# Minibinder variants against exodeoxyribonuclease 7 small subunit

The target was the bacterial exodeoxyribonuclease 7 small subunit.

Target sequence: MANKENKIEFESALAQLEKIVEKLEDENLSLEDSIKSFETGVKLVKDCQNQLRDAELKVSKLMDSGEAIESEQS

Starting binder: SDRVARRILRVVAENGEAFVEMNAAAMDIIDEAEGLSEDEVIDRMQDAFEEFLEDAGYPVDIPIVRRAARRLARRIYRVLA

Predicted starting complex, target first:
């Protein structure tokens, strides 16, 4: 299901951000690369969380209304 | 050096306008850090970063996001201060 795939992607984004945090602690990364890695990591987490949240809302609306989702605007 | 690092902070955030404001805030906080310890300055930087991230819709309630913000703040502090 798309919701399960979105949750896996979100957890993967969190793991990627954890790796970025570890690299920032090592101080082997340049300042430029540190900033870029941080931006990439938090953007990925935000995007994946929004996708997961949107999928969860669609399921919740279906459960509440009992009607087909295709009647709603995207 | 301080001068080179400040130039990098201004240029690197070119594609992320929220991150430009974070980098500018970091430089301002360090410049105003008279009499503060390293941890006090990093605390202020982290608070500012989290505020900008939250305003831009980033999930600052997730602990790893806050940890990343603090580690970046420490990195910037160690280079500039």

All structures and binding outcomes were computed, and none was measured.

## The binder's loops and helix 4

Mutating the binder by Asn15→Trp/Gly16→Trp/Val65→Tyr/Ala68→Leu was predicted to make it bind far less strongly, so the starting design remained the current lead. Ala68 in helix 4 had rested against target Leu17 and Phe38, while the other positions made marginal contact at most. No reliable complex emerged, possibly because the larger side chains did not fit.

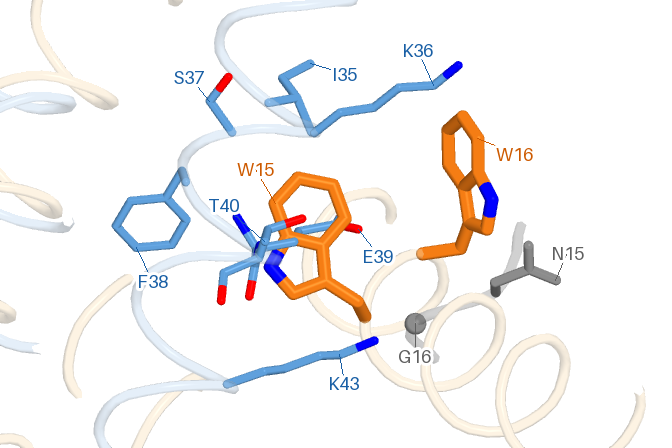
Asn15→Trp/Gly16→Trp overlaid on the lead's pose, with old side chains gray, new ones orange and target residues, including Glu39 and Lys43, blue. Dashes in these pictures mark polar contacts in a single prediction; some don't hold up in repeat predictions, and the text doesn't count them.

The Val12→Asp/Ile64→Tyr variant greatly underperformed the current lead in predicted binding. Loop residue Val12 had lain against target Glu32, Ile35 and Lys36, whereas aspartate brought a probably repulsive charge near target Glu39. Tyr64 hydrogen-bonded to target Glu18 but lacked isoleucine's contact with target Val21.

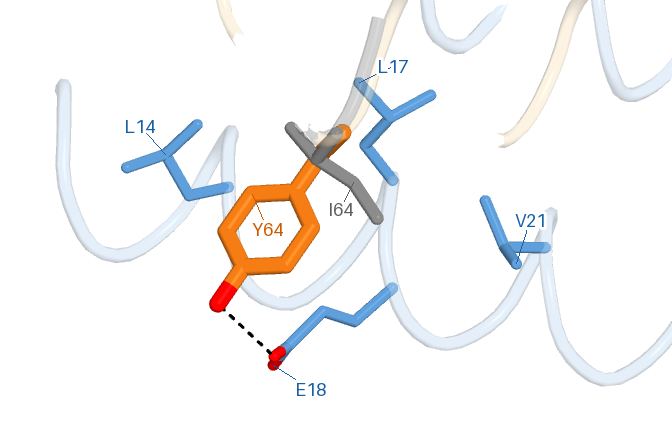
Ile64→Tyr beside target Leu17, Glu18 and Val21.

For Ala56→Tyr/Gly57→Trp/Tyr58→Gln/Arg75→His, the finding was a sharp deterioration in modelled binding. Tyr58 had covered target Val42, Lys43 and Lys46, and Arg75 had hydrogen-bonded to the backbone of target Leu29. Shorter replacements may have fallen short of these partners, although the variant's placement was uncertain.

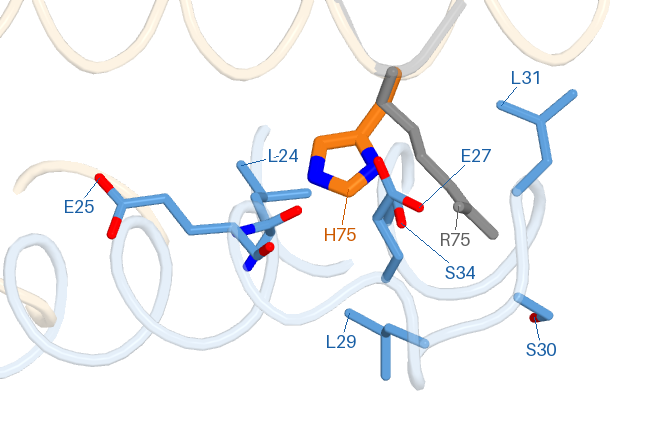
Arg75→His overlaid on the lead's pose, near target Glu27 and Leu29.

Tyr58→Asp/Val65→Tyr was predicted to be far worse, and gave no dependable binding mode. Aspartate removed the aromatic ring that had lain over target Val42, while tyrosine may have crowded target Leu17, Val42 and Val45, which Val65 had only grazed.

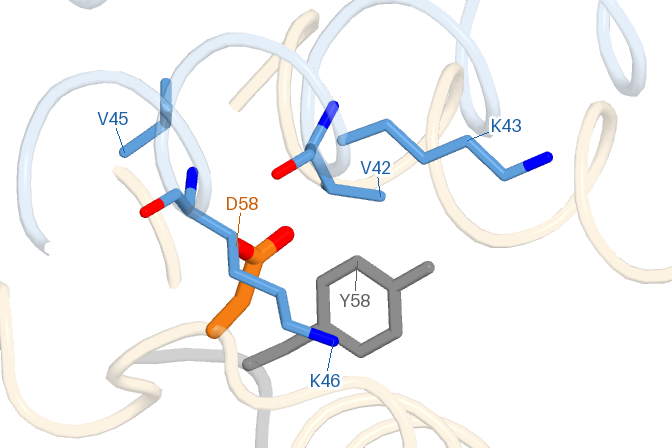
Tyr58→Asp overlaid on the lead's pose, near target Val42, Lys43 and Lys46.

The Phe19→His/Ala56→Ile/Tyr58→Arg/Ile64→Val mutant was expected to bind much less avidly than the current lead. Phe19 in helix 2 and Tyr58 had both contacted target Val42 and Lys43. The new geometry was unresolved, but a more polar ring and a positive charge plausibly suited this nonpolar, lysine-edged patch poorly.

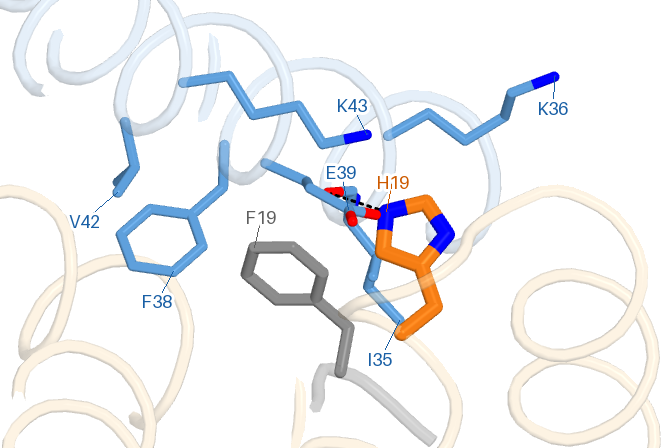
Phe19→His beside target Phe38, Glu39, Val42 and Lys43.

Computed binding after Leu36→Glu/Tyr58→Phe/Ile62→Asp/Leu72→Ile deteriorated steeply. Loop residue Ile62 had met target Phe10 and Leu14, and Leu72 had sat against target Ser34, Ile35 and Phe38. Burying a charge at position 62 was one possible cause, but there was no trustworthy complex to inspect.

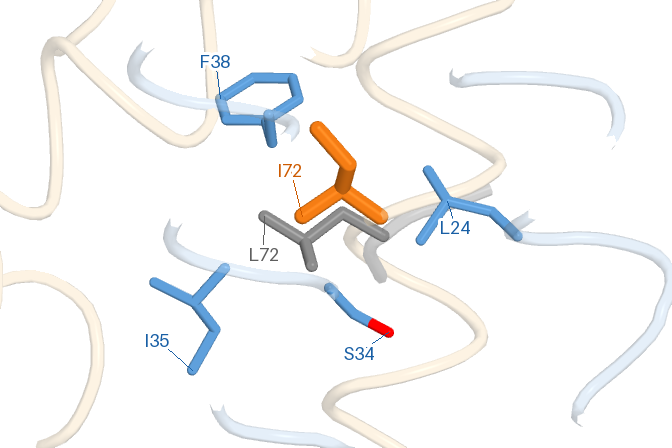
Leu72→Ile overlaid on the lead's pose, near target Ser34, Ile35 and Phe38.

With Leu36→Glu/Tyr58→Phe/Ile62→Ser/Ile64→Val, the binder was predicted to bind far more weakly. It shifted on the target, and positions 58, 62 and 64 all disengaged. Serine probably offered too little nonpolar surface for target Phe10 and Leu14, though its effect was not isolated.

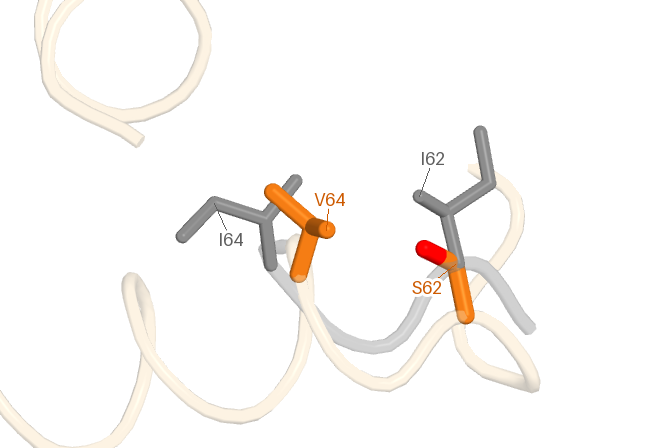
Ile62→Ser/Ile64→Val with the earlier binder overlaid on the variant's pose and no target residue near enough to draw.

The Ser37→Asp/Ile62→Asp/Ala68→Glu/Leu72→Val variant fell far behind the current lead in predicted binding and could not be placed reliably. Positions 62 and 68 had faced target Phe10, Leu14, Leu17 and Phe38, where carboxylates would presumably shed water without finding polar partners. Valine also shortened the side chain facing target Ile35.

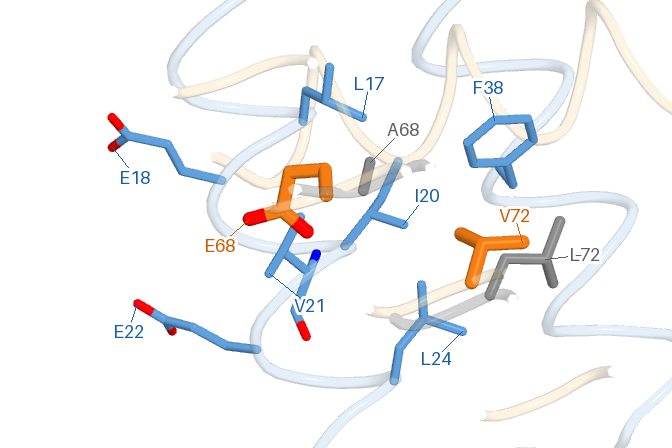
Ala68→Glu/Leu72→Val overlaid on the lead's pose, near target Leu17, Val21 and Phe38.

## Around target Phe38

The result for Ile8→Glu/Ala13→Val/Leu53→Tyr/Arg78→Met was a decline in predicted binding. Tyr53 in helix 3 reached target Phe38 and Val42 and hydrogen-bonded to target Glu39, but binder Phe19 and Met22 lost contact with Phe38. Ile8's packing against target Leu31 and Glu32 also disappeared, as did Arg78's salt bridge to target Glu27. The losses apparently outweighed the gains.

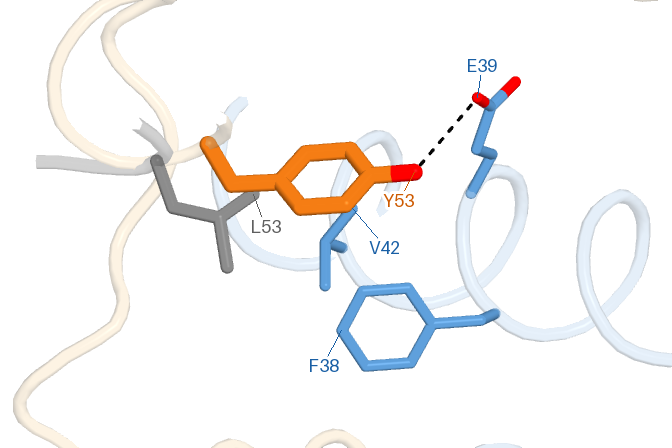
Leu53→Tyr beside target Phe38, Glu39 and Val42.

For Leu53→Trp/Ile76→Leu, the computed verdict was far worse, with no well-defined complex. Leu53 had touched target Phe38, whereas Ile76 only brushed target Leu31. The bulky indole may have overfilled the space that several binder side chains shared around Phe38.

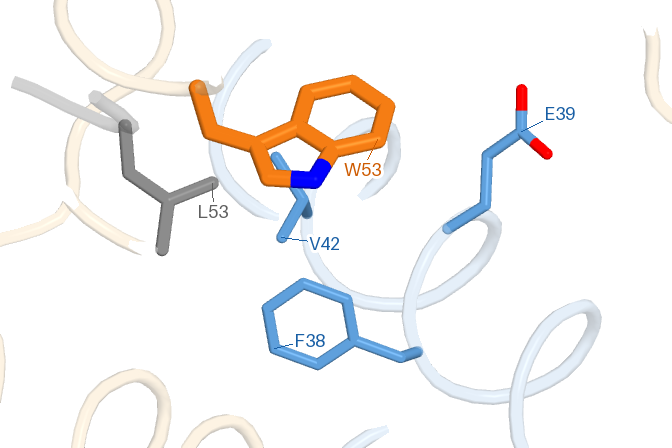
Leu53→Trp beside target Phe38, Glu39 and Val42.

The Gly16→Asp/Ala69→Ile mutant was expected to bind more avidly and became the current lead. Ile69 in helix 4 kept alanine's contact with target Phe38, perhaps filling the space more completely, and binder Val65 now settled against target Leu17. Asp16 lightly touched the oppositely charged target Lys43. Either mutation could have contributed.

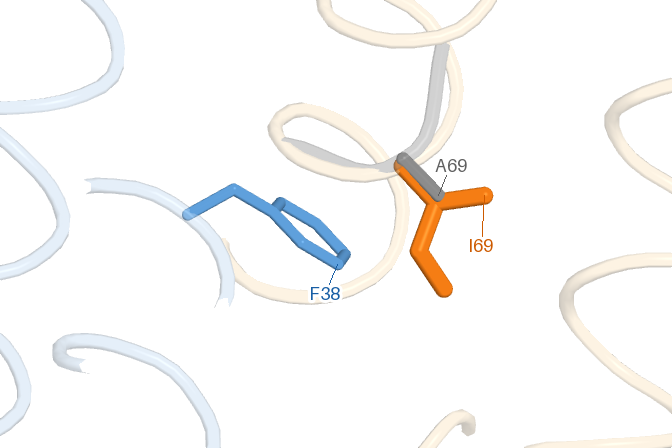
Ala69→Ile beside target Phe38.

Modelled binding after Ala56→Trp/Ala68→Gly/Leu72→Asn/Arg75→Trp dropped sharply, and no credible arrangement was found. Ala68 and Leu72 had both contacted target Phe38, while Arg75 had hydrogen-bonded to the target backbone at Glu27 and Leu29. Glycine and asparagine probably eroded the nonpolar face of helix 4 and may have destabilized the helix.

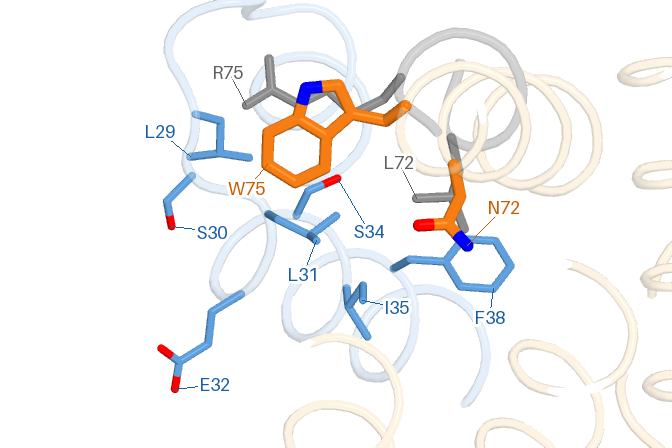
Leu72→Asn/Arg75→Trp beside target Leu29, Ser34, Ile35 and Phe38.

Introducing Phe19→Tyr/Arg78→Phe was predicted to weaken binding. Tyr19 retained target Phe38 and Glu39 but lost Val42 and Lys43, and binder Met22 lost its contact with Phe38, suggesting that the hydroxyl disturbed local packing. Uncharged Phe78 could not maintain the salt bridge to target Glu27.

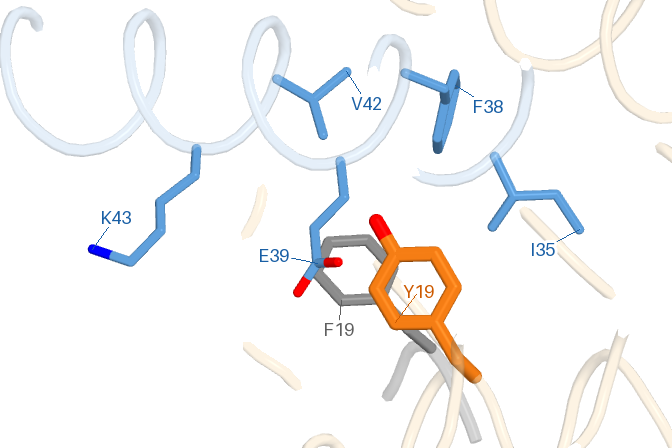
Phe19→Tyr beside target Phe38, Glu39, Val42 and Lys43.

## The polar margins of the interface

The Phe49→Met/Glu54→Ala/Ile64→Val/Arg75→Lys variant outperformed the current lead in predicted binding and replaced it. Lys75 kept the hydrogen bond to the target backbone at Leu29 and exchanged that at Glu27 for Asp26. It also contacted target Leu24 and hydrogen-bonded to target Ser34, so its compact amine may have suited this loop. Val64 gave up target Val21, while binder Arg67 gained a salt bridge to target Glu18. Positions 49 and 54 stayed outside the interface, and no single mutation could be credited.

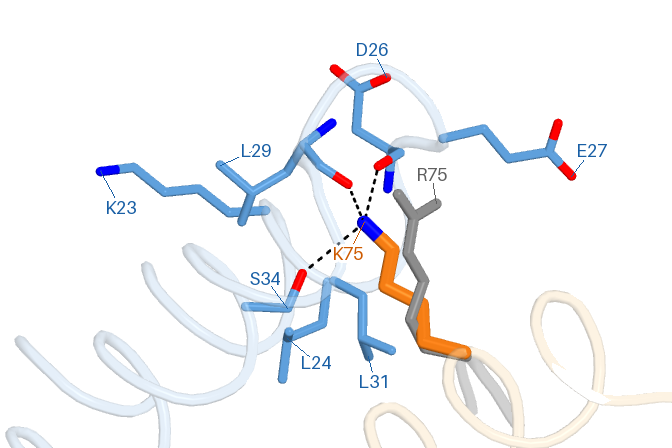
Arg75→Lys beside target Leu24, Asp26, Leu29 and Ser34.

For Val12→Ser/Glu14→Thr/Ile62→Leu/Val79→Ala, the finding was improved predicted binding, and this variant became the current lead. Neither Val12 nor Glu14 had made persistent contact in the preceding lead. Ser12, Thr14 and the Ala13 backbone now hydrogen-bonded to target Glu39, and Thr14 also engaged target Lys43. This network probably outweighed the reduced packing elsewhere, as Leu62 kept target Phe10 but not Leu14, and Ala79 only skimmed target Leu31.

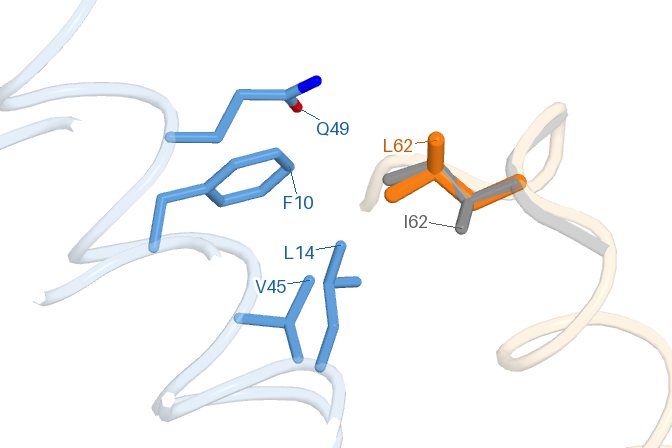
Ile62→Leu beside target Phe10 and Leu14.

Ala13→Gln/Ala56→Ser/Gly57→Phe/Leu72→Asp was computed to be far worse. Leu72 had nestled against target Ile35 and Phe38, a probably costly setting for a charge. Without a reliable structure, disruption of the backbone hydrogen bonds from Ala13 and Ala56 to target Glu39 and Lys46, respectively, also remained possible.

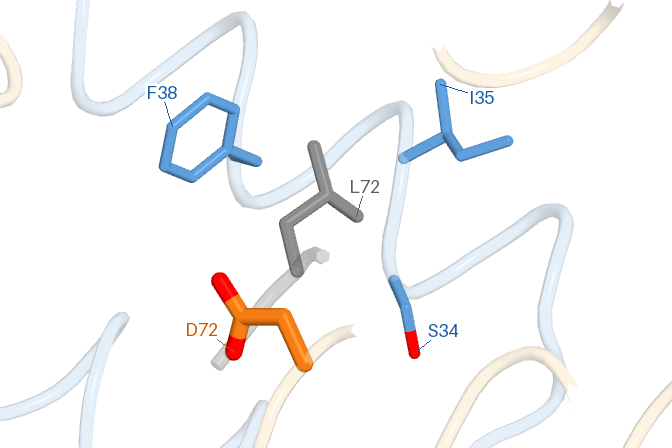
Leu72→Asp beside target Ser34, Ile35 and Phe38.

The Leu9→Phe/Ile69→Val/Arg71→Asp/Lys75→Arg mutant was expected to bind far less avidly than the current lead. Positions 9 and 69 kept their partners, but Asp71 replaced a salt bridge to target Glu25 with neighboring negative charges, a likely source of repulsion. Arg75 also lacked lysine's contacts with target Leu24 and Asp26.

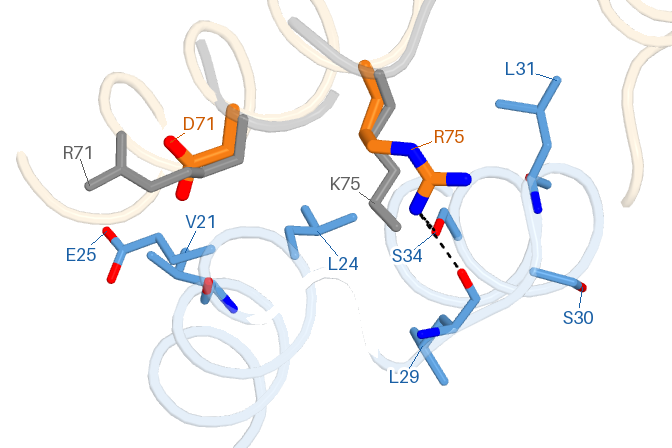
Arg71→Asp/Lys75→Arg beside target Leu24, Glu25, Leu29 and Ser34.

Predicted binding after Ser12→Leu/Thr14→Asp/Tyr58→Phe/Lys75→Arg deteriorated. Leu12 leaned on target Ile35 and Lys36, but binder residues 12–14 lost their hydrogen bonds to target Glu39, and a new bond from Asn15 apparently did not compensate. Phe58 preserved tyrosine's contacts, while Arg75 held the target backbone but no longer touched target Leu24.

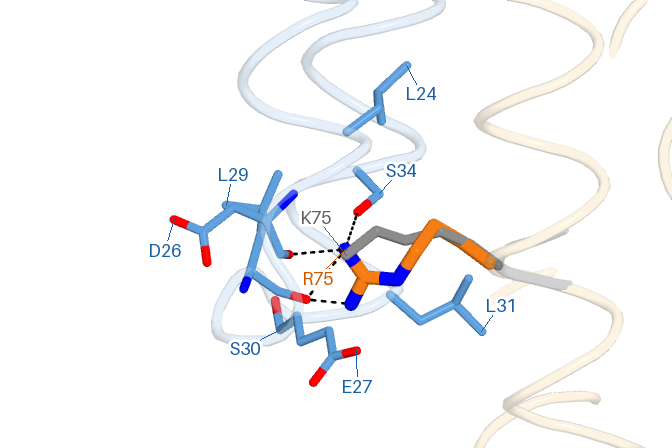
Lys75→Arg beside target Leu24, Asp26, Leu29 and Ser34.

## The interface as a whole

The best design carried Val12→Ser/Glu14→Thr/Gly16→Asp/Phe49→Met/Glu54→Ala/Ile62→Leu/Ile64→Val/Ala69→Ile/Arg75→Lys/Val79→Ala. It was predicted to bind far better than the starting design, through a confidently modelled interface.

Final binder: SDRVARRILRVSATNDEAFVEMNAAAMDIIDEAEGLSEDEVIDRMQDAMEEFLADAGYPVDLPVVRRAIRRLARKIYRALA

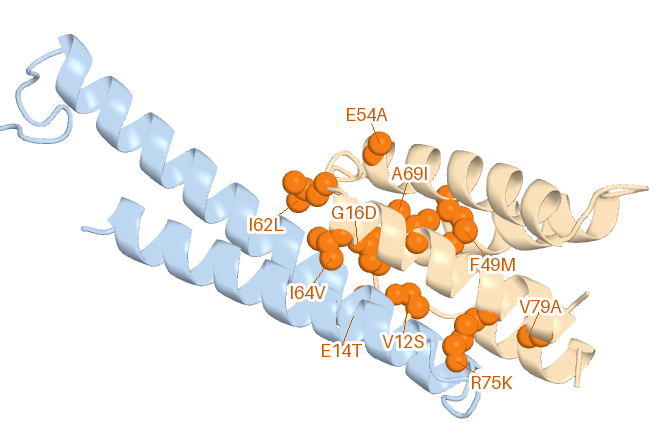
The final complex, with the target pale blue, the binder pale orange and side chains that differ from the start as orange spheres.

The predictions favored a hydrophobic cluster around target Phe38, formed by binder Phe19, Met22, Leu53, Ala68, Ile69 and Leu72. Flanking it were an aromatic ring at position 58, over target Val42, and aliphatic side chains at 9, 62 and 64, against target Leu31, Phe10 and Leu17, respectively.

At the margins, they favored small hydroxyl-bearing residues at 12 and 14 for target Glu39, aspartate at 16 for target Lys43, and arginines at 67 and 71 for target Glu18 and Glu25. Lysine at 75 engaged the target backbone at Asp26 and Leu29.

Because mutations were always combined, each preference remained an inference. On that basis, the predictions argued against acidic residues at binder positions 12, 62, 68, 71 and 72, bulky aromatics at 53 and 65, more polar rings at 19, and loss of the ring at 58.